# Editing an antibody Fv against an Xrcc1 N-terminal domain protein

The target was the DNA-repair protein Xrcc1 N-terminal domain-containing protein from Sar.

Target sequence: MPADLVSKKDGGRVLMVSSLDENHPGENIIDGSEHSYWISTGLYPQEILLQLSSPSKISSVKISTTNVKSVRVEACADDTPVNFKCLAEGSLDEKSGRLQLKELRCNDQGEPSAYVKVLILSGWHDFCSVHRVVIE

Starting Fv, with VH and VL each numbered sequentially: VH: EVQLVESGGGLVQPGGSLRLSCAASGFGNGFVHIHWVRQAPGKGLEWIGEIPVPFGQPNVHEKFKDRFTISVDKAKNSAYLQMNSLRAEDTAVYYCTRSVISPKYYEGMDVWGQGTLVTVSS VL: DIQLTQSPSSLSASVGDRVTITCRASESVSDEESRELQWYQQKPGKAPKLLIYADDILESGVPSRFSGSGSGTDFTLTISSLQPEDFATYYCQQSYDGITFGQGTKLEIK

Co-folded model of the target and the binder:
Amino acid sequence: MPADLVSKKDGGRVLMVSSLDENHPGENIIDGSEHSYWISTGLYPQEILLQLSSPSKISSVKISTTNVKSVRVEACADDTPVNFKCLAEGSLDEKSGRLQLKELRCNDQGEPSAYVKVLILSGWHDFCSVHRVVIE
Amino acid sequence: EVQLVESGGGLVQPGGSLRLSCAASGFGNGFVHIHWVRQAPGKGLEWIGEIPVPFGQPNVHEKFKDRFTISVDKAKNSAYLQMNSLRAEDTAVYYCTRSVISPKYYEGMDVWGQGTLVTVSS
Amino acid sequence: DIQLTQSPSSLSASVGDRVTITCRASESVSDEESRELQWYQQKPGKAPKLLIYADDILESGVPSRFSGSGSGTDFTLTISSLQPEDFATYYCQQSYDGITFGQGTKLEIK
Repeated sequence: MPADLVSKKDGGRVLMVSSLDENHPGENIIDGSEHSYWISTGLYPQEILLQLSSPSKISSVKISTTNVKSVRVEACADDTPVNFKCLAEGSLDEKSGRLQLKELRCNDQGEPSAYVKVLILSGWHDFCSVHRVVIE
Repeated sequence: EVQLVESGGGLVQPGGSLRLSCAASGFGNGFVHIHWVRQAPGKGLEWIGEIPVPFGQPNVHEKFKDRFTISVDKAKNSAYLQMNSLRAEDTAVYYCTRSVISPKYYEGMDVWGQGTLVTVSS
Repeated sequence: DIQLTQSPSSLSASVGDRVTITCRASESVSDEESRELQWYQQKPGKAPKLLIYADDILESGVPSRFSGSGSGTDFTLTISSLQPEDFATYYCQQSYDGITFGQGTKLEIK
């Protein structure tokens, strides 16, 4: 199995989320737990900034969500999280608040990335949740 | 362990209203949906609707949405089914049940209440 | 709505028999990513009990003689060696598009 480049246990981190409920923080999306999650508390777009465990080329981003409609993944090779470039975009079907699973296959990269930004551009409901992010 | 208990069933005349309650010991860990499912005497299971506890936005089957509403009160660990304009065909045992979302699966309805009987009769 | 049709509607079997119950959906309830078919057991006067979710995953505490299989439109619940406590009605249920239950299969012990 490919290694998860953002797993919390292996050194991945959630550096920032654009909104949060204190009981459901951003770290929940990479902690490997079956039942923890992050929930949005503000307007779209929503943003999740991740630091990979080490700089790596990315082939895919897998997400488990509810109420997400459109999403974009961006990455950054710099030492600081600036100058992001788009790696993938996708749409998720409406599921009436039930689980959405999506694999976003990423564009070719010239350099390894240190940071990944998951942008939730729109949703099927005012609020959405993210249950897991896996980066391979 | 999570337990669910329905209450509020009884005898009601056609055209009447009734509010059922689903009291939980707690909804449990995770992203939880509460469902209402009914079973007419001698018949199968019929899904009425659900509500995701974190969002509180119900999804009621088209058959019922004009007459039935679902709500949740997280502070009281309770969900409700408001039934209006009741008909004889609404006579059934009404169950509340929960399901949990994991990163891979919608994990079935794993906890059920005992059910509460609603009888609609003139 | 996705219609679920179970076969047979009822059956009688002896302790130790292998029992197979089928559930056919009017349209596919799976794709590459999703596994959305559940099975429940209900004894007279009691609430349903979850046996299997996500097509073939056994719920915690359910005996291993129960198994699920199938995909797309055709699903099967199997009891490998029937026990006296397995006398019940069995329902399939899908969560792919809305939520619907099959009409039920009544299992009687000879």

All structures and outcomes here were predicted by computation, and none was measured.

## CDR-H3 and the contacts around target Leu99 and Lys95

After VH N29S and VH I101F, the first variant showed a large predicted loss in affinity relative to the starting design, which remained the template. VH Ile101 in CDR-H3 had rested against target Arg98 and Leu99, while VH Asn29 in CDR-H1 had grazed target His35. The variant could not be placed reliably on the target. Crowding by the larger ring was a possible cause, but there were no contacts to confirm it.

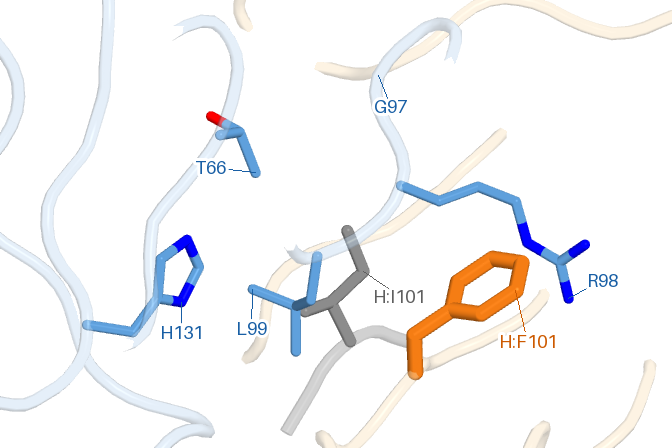
VH I101F near target Arg98, Leu99 and His131, with the old side chain gray, the new one orange and target residues blue. These views use one predicted model apiece and draw its polar contacts as dashes; only those that persist from model to model count as bonds in the text.

With VH S102I and VL E36Y applied, binding was predicted to weaken sharply. VH Ile102 stayed as marginal as the serine had been. In CDR-L1, VL Glu36 had formed a salt bridge with target Lys95, whereas the neutral tyrosine only brushed target Leu101. Losing that charge pair may have contributed.

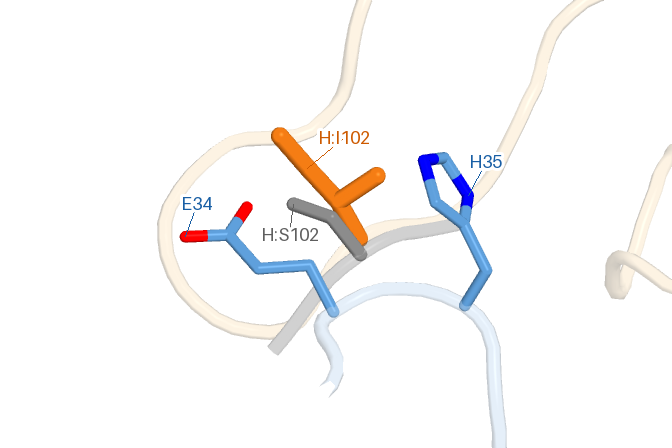
VH S102I beside target Glu34 and His35.

Computed affinity following VH F55H and VL E36Q turned out lower. VH Phe55 in CDR-H2 had nestled among target Ile39, Asn67, His125, Phe127, Cys128 and Ser129. The smaller, more polar histidine hydrogen-bonded to target Thr66 and Asn67 but covered less of this patch. VL Gln36 also gave up the salt bridge, so either edit could have been responsible.

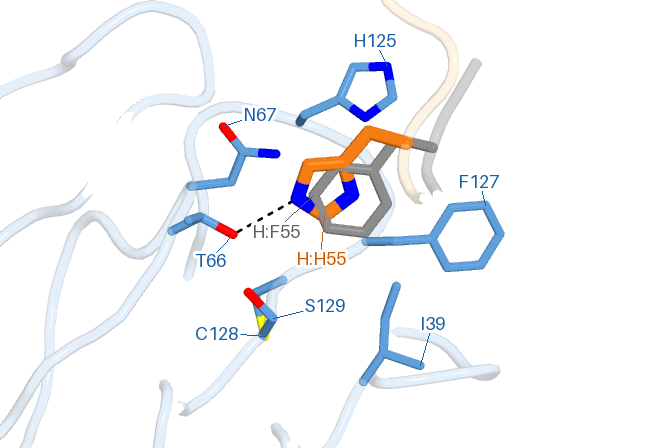
VH F55H among target Ile39, Thr66, Asn67 and Phe127.

## CDR-H1 along target His35 and Tyr37

The modelled interaction benefited from VH G30L and VH Y106D, and this variant became the template. VH Leu30 supplied a side chain to lean on target His35, and neighbouring VH Asn29 gained contact with target His24 and a backbone hydrogen bond to target Tyr37. VH Asp106 touched target Arg98 less than the tyrosine had, though its negative charge may have suited that basic neighbour.

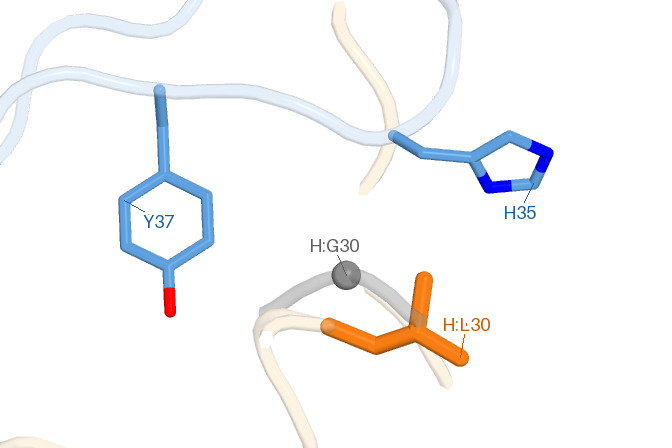
VH G30L next to target His35 and Tyr37.

Per the model, VH L30Y with VH F55W probably lowered affinity. VH Tyr30 still lay against target His35, but VH Asn29 lost its bond to target Tyr37. VH Trp55 kept target Ile39 and Phe127 while losing His125, Cys128 and Ser129, which suggested that the larger ring fitted the patch poorly.

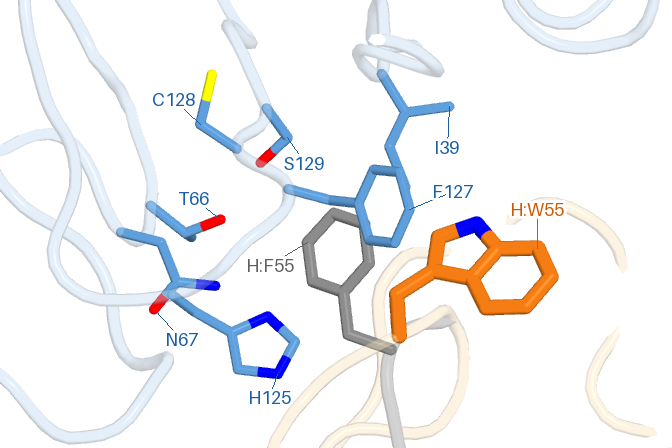
VH F55W with target Ile39, His125, Phe127 and Ser129.

The predicted verdict on VH N29Y and VL G98E was greatly reduced binding. VH Tyr29 merely skimmed target Tyr37, without the asparagine's backbone bond or its contact with target His24. VL Glu98 in CDR-L3 found no lasting partner, even though the glycine had been near target Arg98. A bulky residue at VH 29 may have unseated CDR-H1.

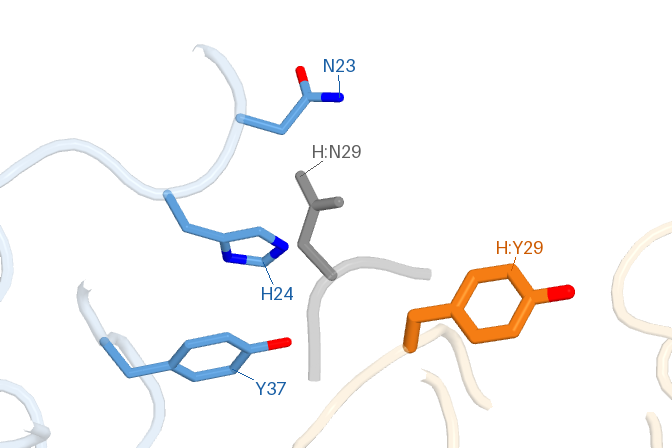
VH N29Y near target Asn23, His24 and Tyr37.

## CDR-H2 and the target loop from Lys95 to Arg98

After VH F31M and VH E50Q, the binder was expected to lose much of the template's affinity. VH Phe31 had contacted target Tyr37, Thr66, Ser129 and His131, and methionine kept all but Ser129. VH Gln50, similar in shape to glutamate but uncharged, lost both the salt bridge and the packing with target Arg98. The missing ring and the missing charge were both plausible costs.

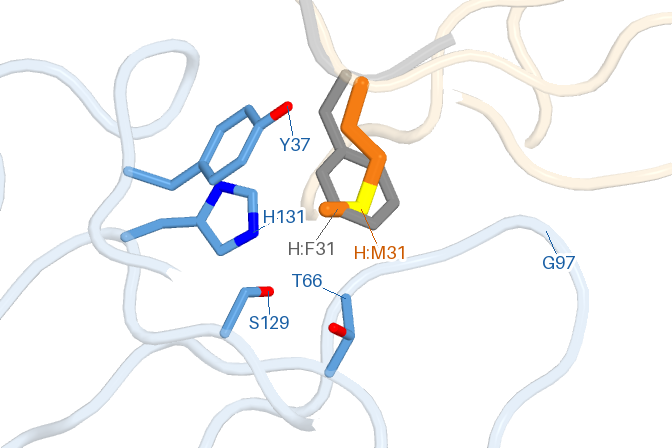
VH F31M among target Tyr37, Thr66, Ser129 and His131.

When VH P52V and VL Y96W were applied, predicted binding strengthened, and both edits entered the template. VH Pro52 had made no consistent contact, whereas valine settled against target Gly97, where the absence of a side chain allows a close approach. VL Trp96 made a backbone hydrogen bond to target Lys95. These gains apparently outweighed some lost packing elsewhere on target Gly97 and Arg98.

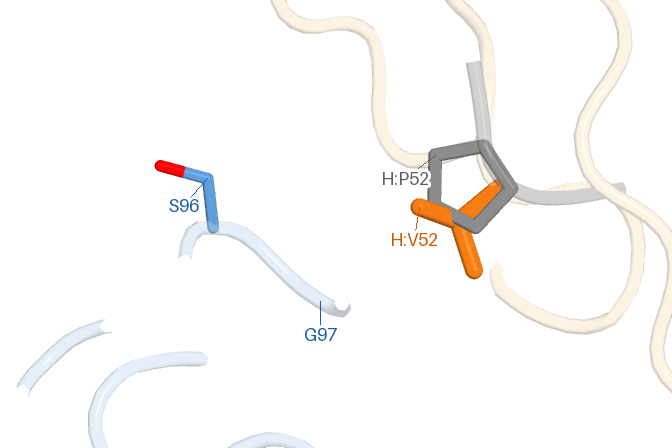
VH P52V beside target Ser96 and Gly97.

Modelled affinity following VH E50R and VH F55Y came out lower. VH Arg50 still touched target Arg98, but two positive charges now sat where the salt bridge had been. VH Tyr55 kept most of the phenylalanine's packing and added hydrogen bonds to target Thr66 and Ser129. Repulsion was the likelier problem, so the value of tyrosine alone stayed unresolved.

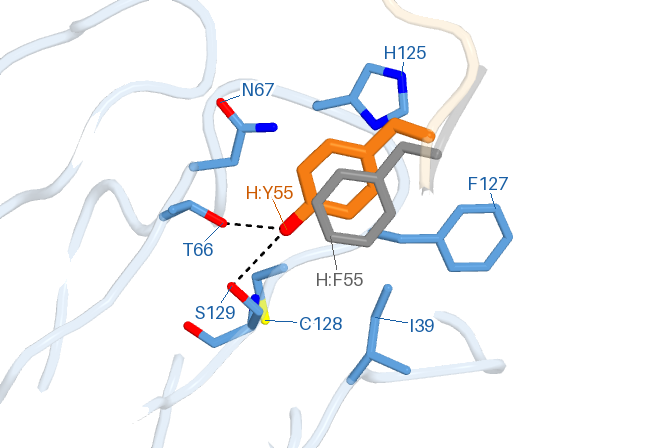
VH F55Y with target Thr66, Phe127 and Ser129.

## The target surface around Tyr37, Ile39 and His131

The computed interaction profited from VH P54I and VH I101T, which were carried forward. VH Pro54 had hardly reached target Tyr37, while the longer, hydrophobic isoleucine spanned target His24, Tyr37 and Ile39. VH Thr101 preserved the contacts with target Leu99 and His131 using a smaller side chain. Elsewhere, the VH Leu30 backbone hydrogen-bonded to target Tyr37, and VH Asp106 met target Arg98 and bonded to the target Leu99 backbone. Either edit may have helped the loops settle.

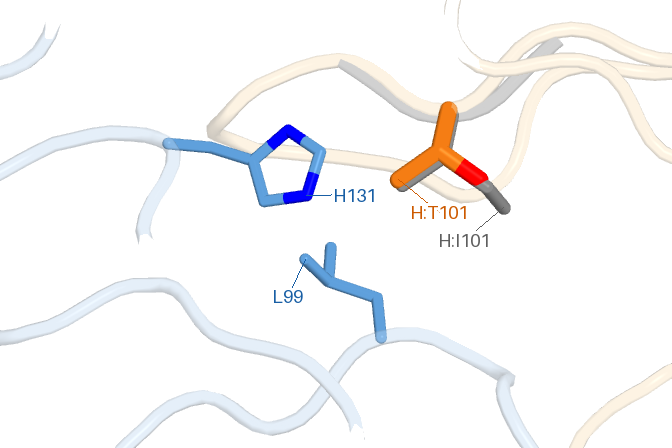
VH I101T next to target Leu99 and His131.

According to the model, VH L30F with VH F31D probably reduced affinity. VH Phe30 kept target His35 but lost the backbone bond to target Tyr37. VH Asp31 hydrogen-bonded to target His131 yet no longer reached target Thr66 or Ser129, and CDR-H2 shed contacts too. A short, charged group seemed a poor substitute for a broad ring.

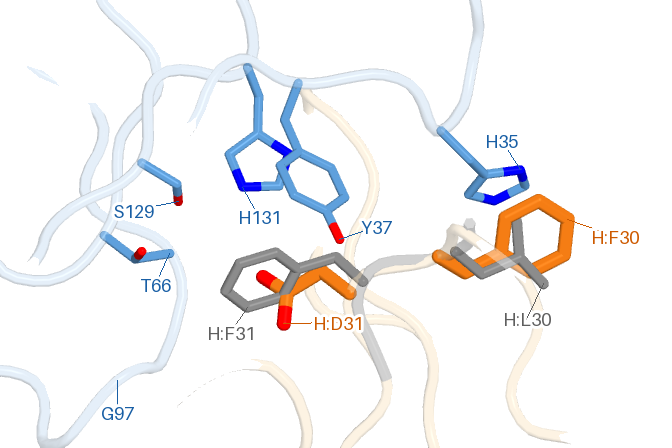
VH F31D and VH L30F near target His35, Tyr37 and His131.

For VH L30G and VH I54V, the computed verdict was roughly unchanged binding, and the template was kept. Both smaller residues made only glancing contact, and the CDR-H1 backbone bonds to target Tyr37 disappeared. The contacts did not explain why this cost so little, which cautioned against crediting the earlier gains to VH Leu30 or VH Ile54 specifically.

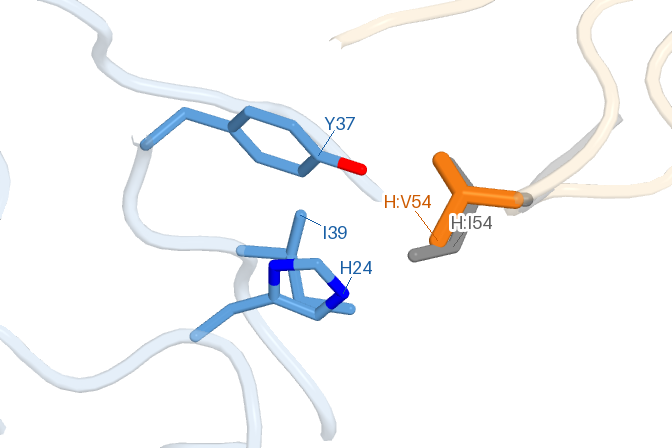
VH I54V with target His24, Tyr37 and Ile39.

## Target Arg98 and the patch around Phe127

After VH E50S and VH S102P, predicted affinity fell far below the template's. The short, neutral VH Ser50 left target Arg98 without its salt bridge. VH Pro102 remained peripheral, but VH Pro103 lost target His131 and VH Asp106 lost its bond to target Leu99. Proline's restricted backbone may have added to the damage by reshaping CDR-H3.

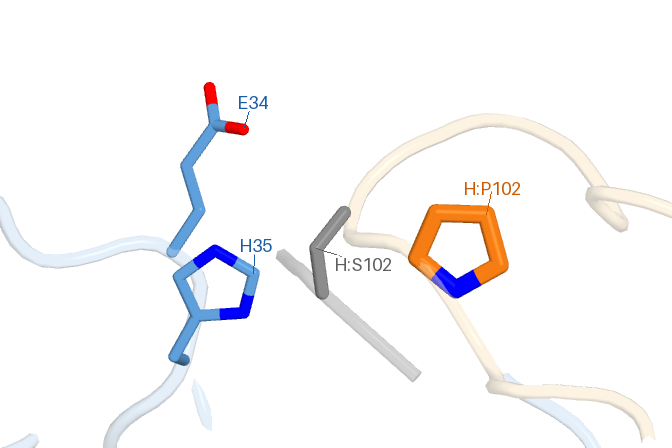
VH S102P beside target Glu34 and His35.

With VH F55R and VH Y105I in place, the hold on the target was expected to weaken. VH Arg55 reached target Asp21 for a salt bridge and bonded to the target Ser40 backbone, but abandoned target His125, Cys128 and Ser129. VH 105 only grazed target Leu99 in either form. The new polar contacts apparently did not repay the lost aromatic packing.

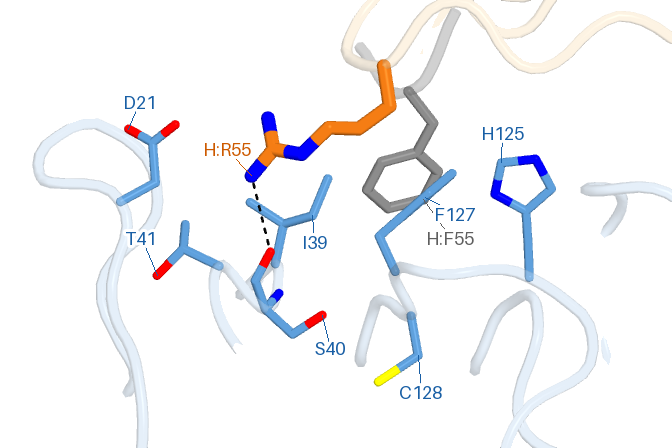
VH F55R near target Asp21, Ile39, Ser40 and Phe127.

Predicted affinity following VH I54F and VH F55V was lower. VH Phe54 picked up target Asp21 but lost target Tyr37, and VH Val55 retained only target His125 and Phe127. Moving the ring one position along the loop did not reproduce its original fit.

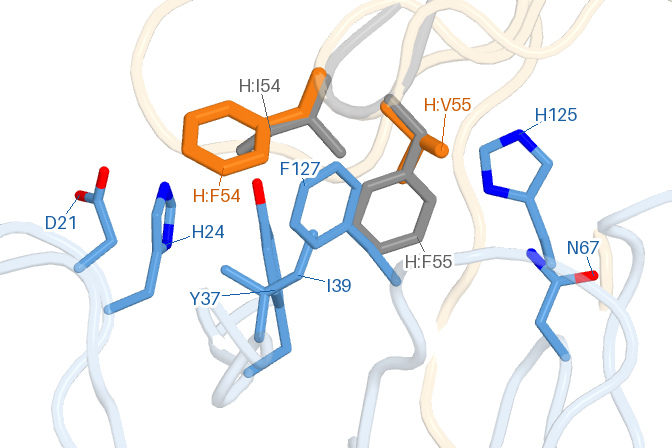
VH F55V and VH I54F among target Asp21, His24, Ile39, His125 and Phe127.

The modelled interaction suffered badly in the variant with VH F31V and VH F55R. VH Val31 kept target Tyr37 and His131 but fell short of Thr66 and Ser129. This time VH Arg55 hydrogen-bonded to those two target residues, and its packing shrank to target His125. Removing both rings probably stripped too much nonpolar contact from adjoining surfaces.

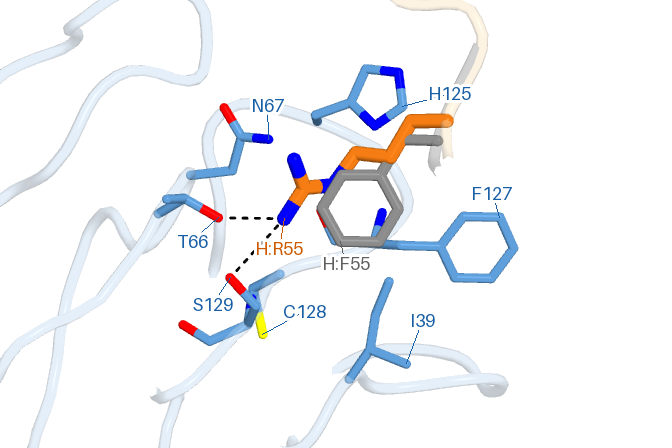
VH F55R with target Thr66, His125 and Ser129.

Per the model, VL S95T with VL W96Y probably left affinity about the same, and the template stood. VL Thr95 lost the serine's backbone hydrogen bond to target Arg98. VL Trp96 was by now only lightly touching target Lys95, as was the restored tyrosine. This hinted that the tryptophan was dispensable, although neither edit was tested alone.

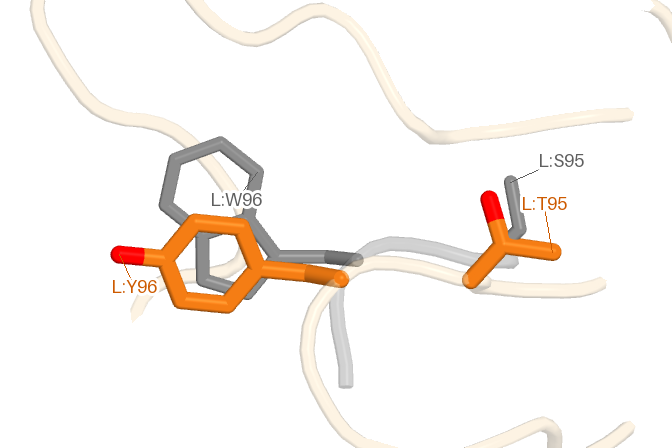
VL S95T and VL W96Y, with no target residue close enough to be drawn.

## What the target wants from a binder

The best design carried VH G30L, P52V, P54I, I101T and Y106D together with VL Y96W, and it was predicted to bind far better than the start, with a confidently modelled interface.

Final sequence: VH: EVQLVESGGGLVQPGGSLRLSCAASGFGNLFVHIHWVRQAPGKGLEWIGEIVVIFGQPNVHEKFKDRFTISVDKAKNSAYLQMNSLRAEDTAVYYCTRSVTSPKYDEGMDVWGQGTLVTVSS VL: DIQLTQSPSSLSASVGDRVTITCRASESVSDEESRELQWYQQKPGKAPKLLIYADDILESGVPSRFSGSGSGTDFTLTISSLQPEDFATYYCQQSWDGITFGQGTKLEIK

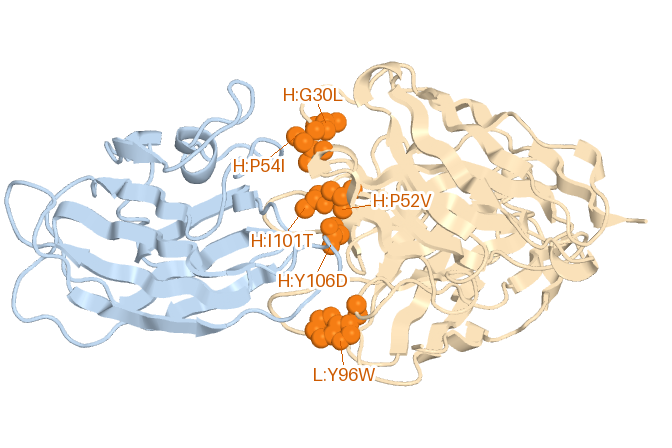
The final complex, with the target pale blue, the binder pale orange and side chains that differ from the start as orange spheres.

Because edits came in pairs, preferences at single positions remained inferences. The predictions favored a core of VH Phe31 against target Tyr37 and His131, VH Phe55 in the patch around target Ile39 and Phe127, and acidic VH Glu50 opposite target Arg98. Every variant that altered one of these had lower predicted affinity, even when it added hydrogen bonds or a new salt bridge.

Around that core, the predictions favored branched hydrophobic residues at VH 52 and 54, facing target Gly97 and Tyr37 respectively, along with compact VH Thr101 and VH Asp106 near target Leu99. VH 30 accepted leucine or glycine, and VL 95 and 96 tolerated conservative edits.

The predictions argued against replacing either core ring and against neutralizing or reversing the charge at VH 50. More tentatively, they also disfavored a bulky ring at VH 101 and the replacement of VH Asn29, VH Ser102 or VL Glu36.